Researcher: The target is a Cro/CI family transcriptional regulator from Comamonadaceae.

Target sequence: MKHEKIISDLGGVSEVARLCEVTPQAVSQWTGVNPENGEKREIPKARLMYLKAIRPDVFATTTASIDAEKAAA

Starting nanobody, numbered sequentially: QVQLVESGGGLVQAGGSLRLSCAASGFTSSRLVMWWYRQAPGKEREWVAAISSSGSRTWYADSVKGRFTISRDNAKNTVYLQMNSLKPEDTAVYYCNVIEILARPDAYAYWGQGTQVTVSA

Predicted complex (target, then binder):
């Protein structure tokens, strides 16, 4: 999953939790599949934009940038 | 209210140069990370360049390294993209993207309307 790769590139669940000032359990809920409706979980948009702002180096790589900007349409 | 105004696009022959500007206003935070993206017809939007809020750090996509330069003037809240040695494959709509940090750990993205760059052979 693309957002799982973003978390890994940022240094993993614990580091993302530290950066976003949330628990690692909260970060873990941003990945995987929601068991109630089967939809893929994602990093909340405000948190994703925050991570992009404080770690541009991670989001400025070709792979991460392509994945972040890909449109489903 | 936040405004992003892109300018500087146009038609240019291959090998030529253009300078794009993105003027930002209405932001309450000085922590603005600014990005240029582009989208060619029939293709997905792709990242081109980024610059840190201080201007001390810059990043470029491999396809534009050595030809494009991103810079900013924080007194004017304006970011520039100097595009040299333009190629037909640089033809695209160029978008300014600004990430503003209002309160940690929340940030918001803003997009300009885009400015067309057309490079003729």
């Amino acid at each position: 999953m693309k957002h799982e790769k973003i978390i890994s590139d940022l240094g993993g669940v614990s580091e993302v939790a530290r950066l976003c000032e949330v628990t690692p359990q909260a970060v873990s809920q941003w990945t995987g599949v929601n068991p109630e409706n089967g939809e893929k979980r994602e990093i909340p948009k405000a948190r994703l934009m925050y991570l992009k702002a404080i770690r541009p180096d991670v989001f400025a790589t070709t792979t991460a940038s392509i994945d972040a900007e890909k449109a489903a349409a | 209210q936040v405004q992003l105004v892109e300018s500087g696009g146009g038609l240019v022959q291959a090998g030529g140069s253009l300078r794009l500007s993105c003027a930002a206003s209405g932001f309450t935070s000085s922590r603005l990370v600014m990005w240029w993206y582009r989208q060619a017809p029939g293709k997905e939007r792709e990242w081109v360049a980024a610059i840190s809020s201080s201007g001390s750090r810059t990043w470029y996509a491999d396809s534009v390294k050595g030809r494009f330069t991103i810079s900013r003037d924080n007194a004017k809240n304006t970011v520039y993209l100097q595009m040299n040695s333009l190629k037909p494959e640089d033809t695209a709509v160029y978008y300014c993207n600004v990430i503003e940090i209002l309160a940690r750990p929340d940030a918001y993205a803003y997009w300009g309307q885009g400015t067309q760059v057309t490079v003729s052979a």

Modeller: All structures and effects here come from prediction, not measurement, and real binding may differ.

Researcher: The first design is D106L/A109L, in the binder's CDR3. Asp106 touches target Ala46 and forms a salt bridge with Arg47, while Ala109 rests against target Met49. What happens?

Modeller: The pair is predicted to weaken binding, and no reliable complex emerges. Losing the salt bridge or crowding Met49 could be responsible.

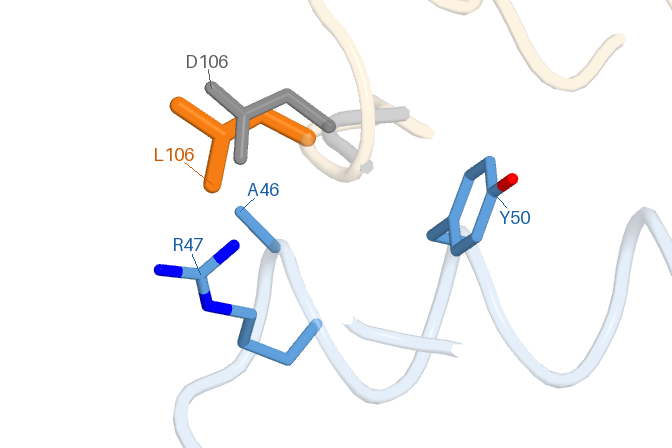
D106L near target Ala46, Arg47 and Tyr50, with the old side chain gray, the new one orange and target residues blue. Here and below, any dashes link polar atoms that lie close in one sampled model; the text follows the consensus of the predictions, so the two can differ.

Researcher: What about N97Q/D106K? Asn97, also in CDR3, hydrogen-bonds to target Lys52, and Asp106 pairs with Arg47.

Modeller: Predicted affinity increases, making this the parent sequence. Gln97 keeps the hydrogen bond. Lys106 touches Ala46 but sits near the like-charged Arg47, and binder Arg104 stops resting against target Glu21. These contacts don't explain the gain, though the Asp106 salt bridge appears dispensable.

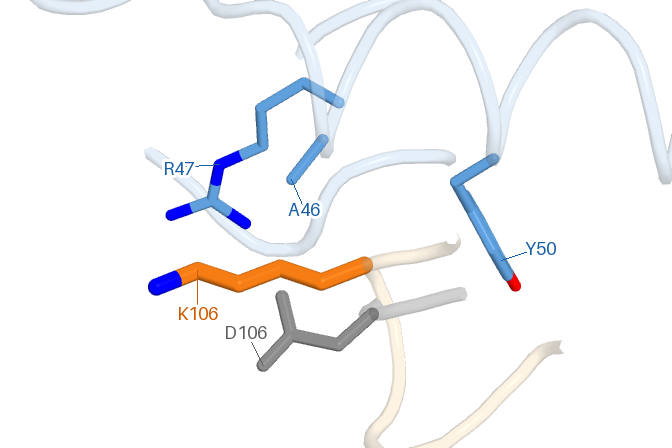
D106K beside target Ala46, Arg47 and Tyr50.

Researcher: In CDR1, Val33 lies against target Ala53. How does V33R fare?

Modeller: It is strongly disfavored by the calculation, with no dependable placement of the binder. A long, charged side chain probably fits poorly against this small, nonpolar helix residue.

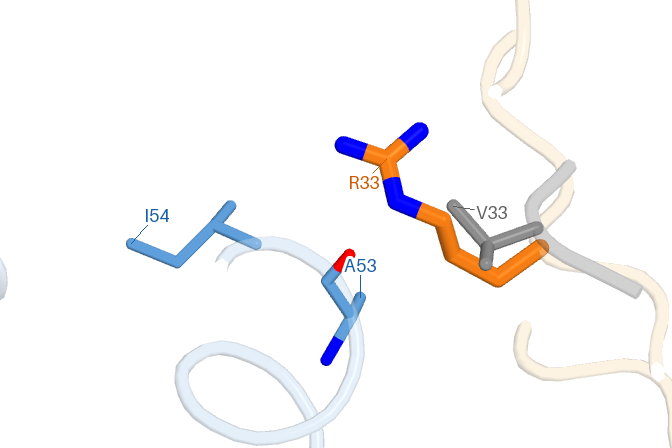
V33R overlaid on the parent's pose, near target Ala53 and Ile54.

Researcher: And Q97D/I99W? Gln97 bonds to Lys52, and Ile99 in CDR3 nestles among target Met49, Lys52 and Ala53.

Modeller: Predicted affinity decreases sharply, and the binding mode becomes uncertain. Aspartate could in principle pair with Lys52, while tryptophan may be too large for its site, but their effects can't be separated.

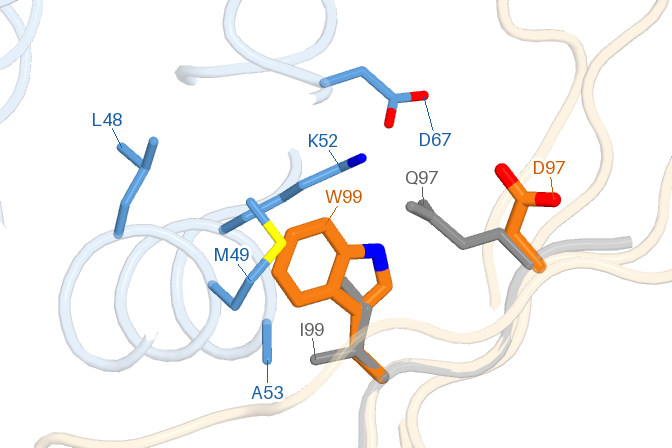
Q97D/I99W overlaid on the parent's pose, near target Met49, Lys52 and Ala53.

Researcher: Next is A50S/Y108T. Binder Ala50 in CDR2 has no consistent contact, and Tyr108 in CDR3 grazes target Ala46 and Met49.

Modeller: The calculation disfavors it. Ser50 brushes target Pro56, Thr108 only skims Met49, and binder Trp59 loses contact with target Asp57. Thinner packing at the edges may be the cost.

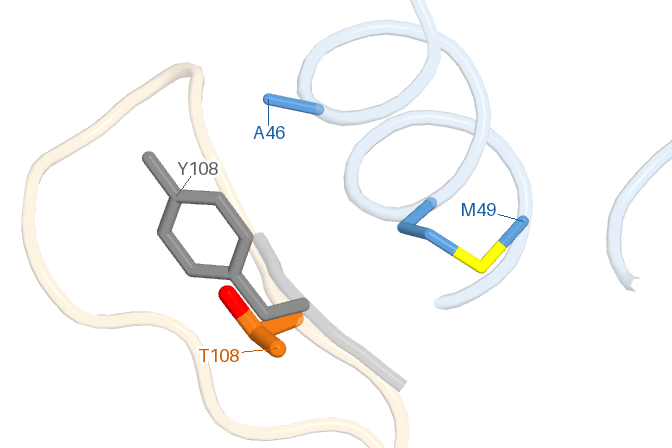
Y108T beside target Ala46 and Met49.

Researcher: What does V33F/I99D do? Both original residues touch Ala53, and Ile99 also meets Met49 and Lys52.

Modeller: It is predicted to weaken binding greatly, leaving no trustworthy complex. Aspartate would put a charge against a largely nonpolar patch, and phenylalanine may add crowding.

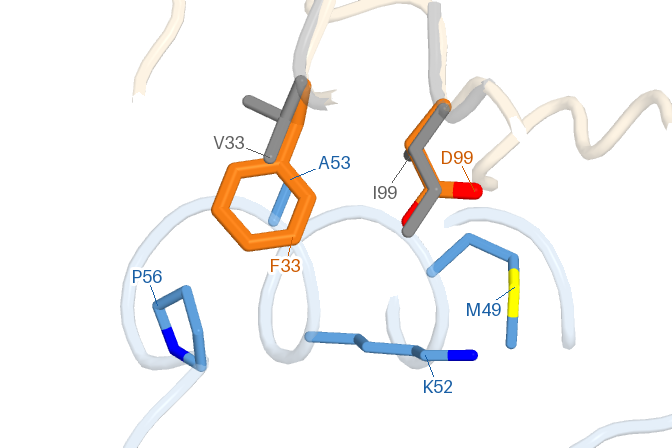
V33F/I99D overlaid on the parent's pose, near target Met49, Lys52, Ala53 and Pro56.

Researcher: And V33S alone, at that same contact with Ala53?

Modeller: This swap is predicted to strengthen binding and joins the parent sequence. Ser33 still touches Ala53. With no new bond apparent, a smaller side chain may simply let the surfaces settle together.

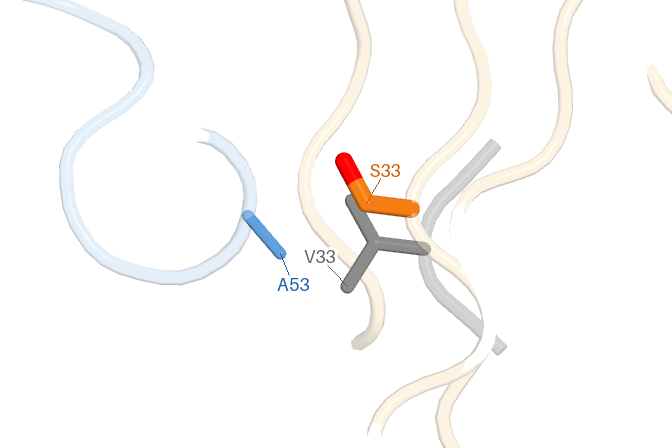
V33S beside target Ala53.

Researcher: Consider P105S/A107S in CDR3. Pro105 touches target Cys20, Glu21 and Tyr50, with a backbone hydrogen bond to Arg47. Ala107 touches Met49 and Tyr50 and bonds backbone to backbone with Ala46.

Modeller: Predicted affinity falls steeply, and the binder has no well-defined position. Serines could retain backbone bonds, so I suspect the loss of proline's rigidity or of nonpolar packing around Tyr50.

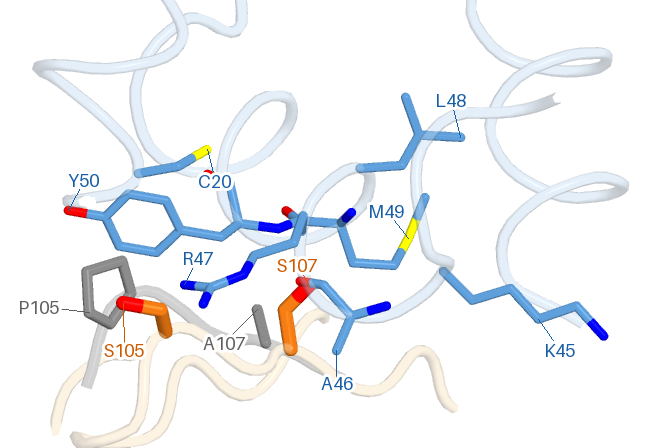
P105S/A107S overlaid on the parent's pose, near target Cys20, Ala46, Arg47, Met49 and Tyr50.

Researcher: Leu32 in CDR1 makes no lasting contact with the target. What about L32P?

Modeller: Predicted affinity is essentially unchanged, and the parent sequence stays. Pro32 makes no lasting contact either. Binder Arg104 gains contact with Tyr50 and Lys106 approaches Arg47, while the Ser33–Ala53 and Tyr108–Ala46 contacts and Pro105's backbone bond disappear. These shifts may roughly cancel.

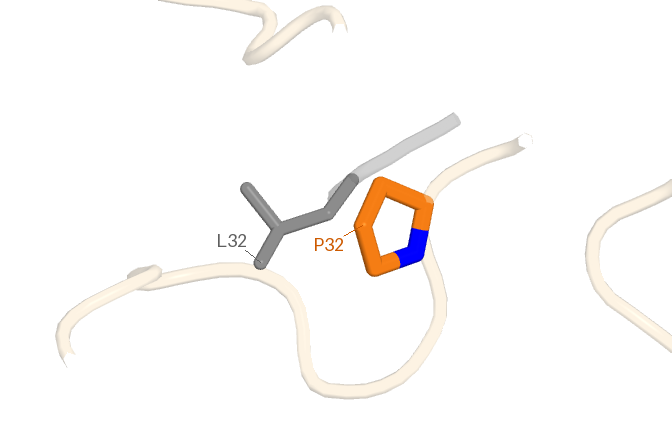
L32P, with no target residue close enough to be drawn.

Researcher: How about S33F/W59H? Ser33 touches Ala53, and binder Trp59 in CDR2 lies against Pro56.

Modeller: The pair is disfavored by the calculation, and the binder shifts. Phe33 still meets Ala53, but His59 touches Asp57 instead of Pro56, and Pro105 loses its backbone bond. Binder Tyr37 gains a hydrogen bond to target Asp67, and Arg104 a salt bridge to Glu21. These apparently fail to offset extra bulk at 33 or a smaller ring at 59.

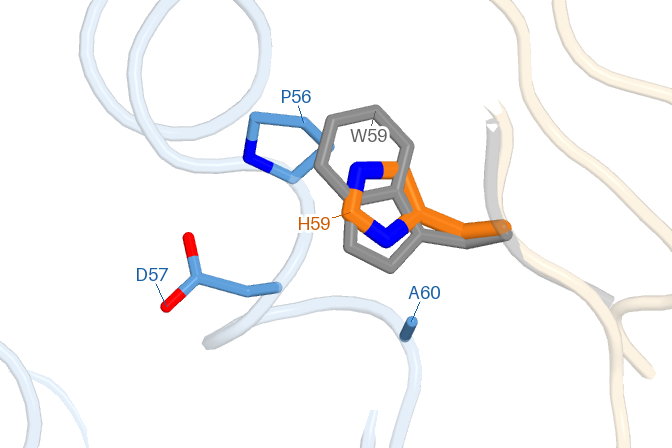
W59H near target Pro56, Asp57 and Ala60.

Researcher: Then W59Y/Q97R, where Trp59 touches Pro56 and Gln97 bonds to Lys52?

Modeller: Here predicted affinity decreases. Tyr59 touches both Pro56 and Asp57. Arg97 forms a salt bridge with target Glu69, but lies near the positive Lys52 without the former hydrogen bond, and Lys106 nears Arg47. Repulsion may outweigh the new bridge, though the tyrosine could also contribute.

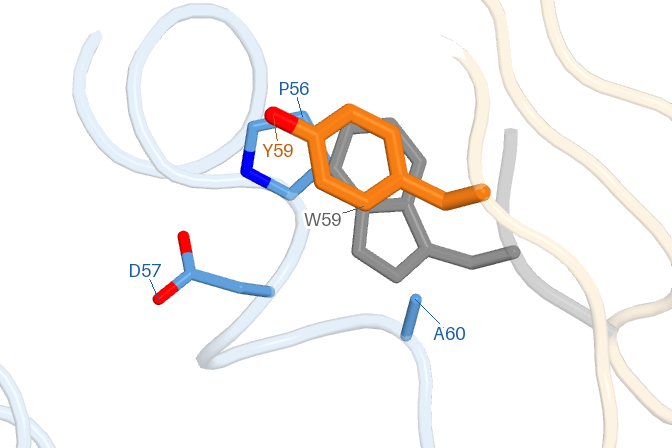
W59Y near target Pro56, Asp57 and Ala60.

Researcher: What of Q97K/K106R? Gln97 has its bond to Lys52, and Lys106 touches Ala46.

Modeller: The calculation heavily disfavors it and gives no credible complex. Lys97 would again bring positive charge toward Lys52, a plausible cause, although Arg106 isn't examined separately.

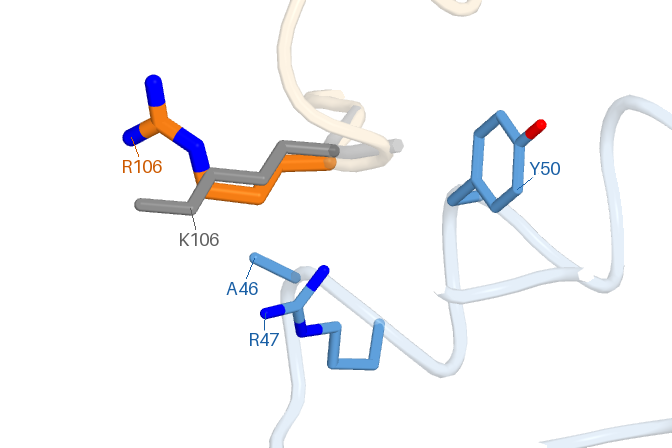
K106R near target Ala46, Arg47 and Tyr50.

Researcher: And P105D/K106L? Pro105 contacts Cys20, Glu21, Arg47 and Tyr50, with Lys106 beside it on Ala46.

Modeller: A large weakening of binding is predicted, with the arrangement unresolved. Aspartate removes the proline ring and could repel Glu21. Leucine at 106 also appeared in an earlier disfavored pair, so either swap may matter.

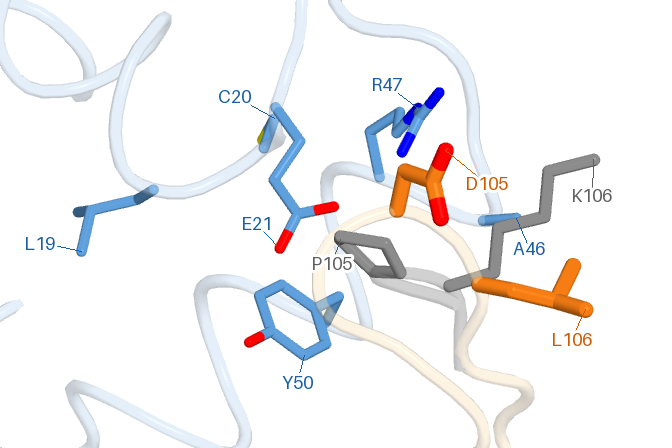
P105D/K106L overlaid on the parent's pose, near target Cys20, Glu21, Ala46, Arg47 and Tyr50.

Researcher: What happens with I99L alone, where isoleucine meets Met49, Lys52 and Ala53?

Modeller: Predicted affinity drops markedly, and no convincing fit remains. Leucine has the same size and similar hydrophobicity, so isoleucine's branching close to the backbone probably matters, for packing or loop shape.

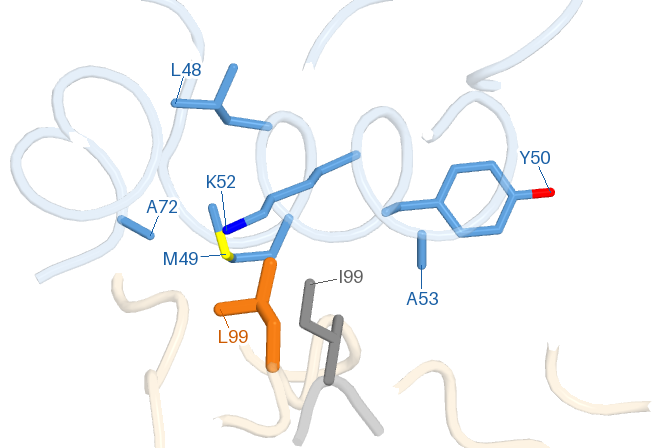
I99L overlaid on the parent's pose, near target Met49, Lys52 and Ala53.

Researcher: How does R31I/S53T fare? Neither binder Arg31 in CDR1 nor Ser53 in CDR2 consistently touches the target.

Modeller: It is favored by the calculation, and both swaps enter the parent sequence. Ile31 still has no regular contact, Thr53 grazes target Ala53, and binder Arg104 now rests on Tyr50. Threonine's extra methyl may help, but these modest changes don't clearly explain the gain.

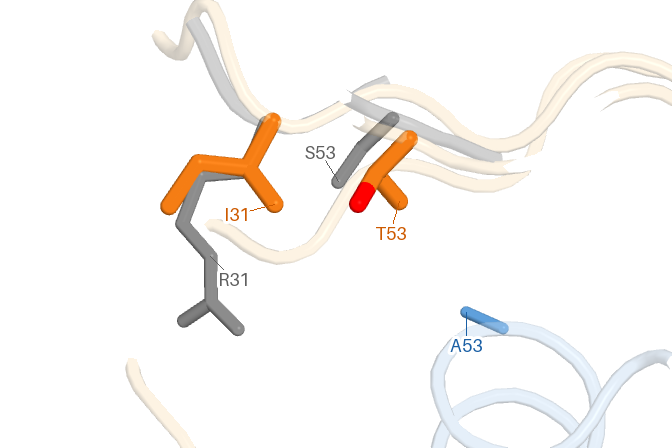
R31I/S53T, with target Ala53 shown.

Researcher: And K106D/A109D? Lys106 now touches Ala46 and Arg47, and Ala109 lies against Met49.

Modeller: This is predicted to weaken binding substantially, and the binder docks differently. Asp106 has no stable contact. Asp109 leaves Met49 for target Pro44 and Lys45, hydrogen-bonding to the backbone of Lys45 and Ala46. Since the starting design accommodates Asp106, I suspect the charge next to Met49, though neither swap is isolated.

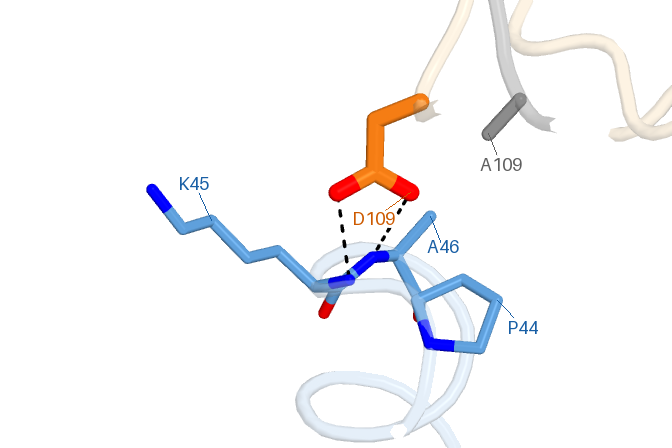
A109D near target Pro44, Lys45 and Ala46, with the parent binder overlaid on the new pose.

Researcher: Which design comes out best overall?

Modeller: The one carrying R31I/V33S/S53T/N97Q/D106K. Its predicted affinity is far higher than the starting design's, with moderate confidence in the modelled interface.

Final sequence: QVQLVESGGGLVQAGGSLRLSCAASGFTSSILSMWWYRQAPGKEREWVAAISTSGSRTWYADSVKGRFTISRDNAKNTVYLQMNSLKPEDTAVYYCQVIEILARPKAYAYWGQGTQVTVSA

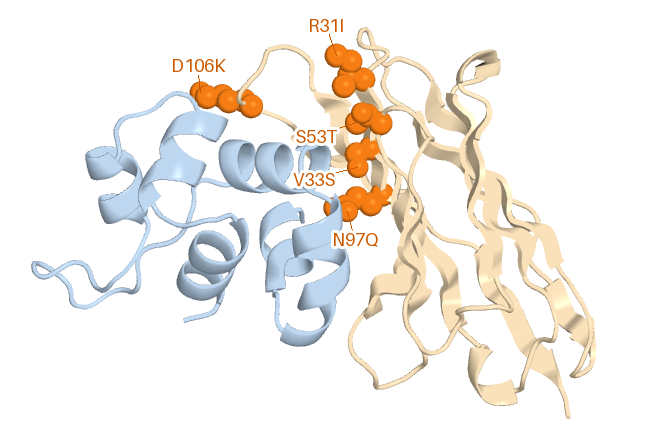
The final complex, with the target pale blue, the binder pale orange and changed side chains as orange spheres.

Researcher: What does this target want from a binder?

Modeller: The predictions favor close, largely nonpolar CDR3 packing along the target helix bearing Ala46, Met49, Tyr50 and Ala53. That means isoleucine specifically at 99, alongside Ile101, Pro105, Ala107 and Ala109, with backbone bonds to Ala46 and Arg47. Position 97 appears to suit a neutral amide that bonds to Lys52, position 33 a small residue such as serine, and position 106 accommodates lysine.

Beyond CDR3, binder Trp35, Trp47 and Trp59 cover the target surface around Pro56 and Ala60, while Tyr37 hydrogen-bonds to Lys52 and Glu69. Of these, only Trp59 is varied, and both designs replacing it are disfavored.

The predictions argue against bulk at 33, charge at 97, and replacing Ile99, Pro105 or the small alanines at 107 and 109. Apart from positions 33 and 99, those cautions rest entirely on paired swaps.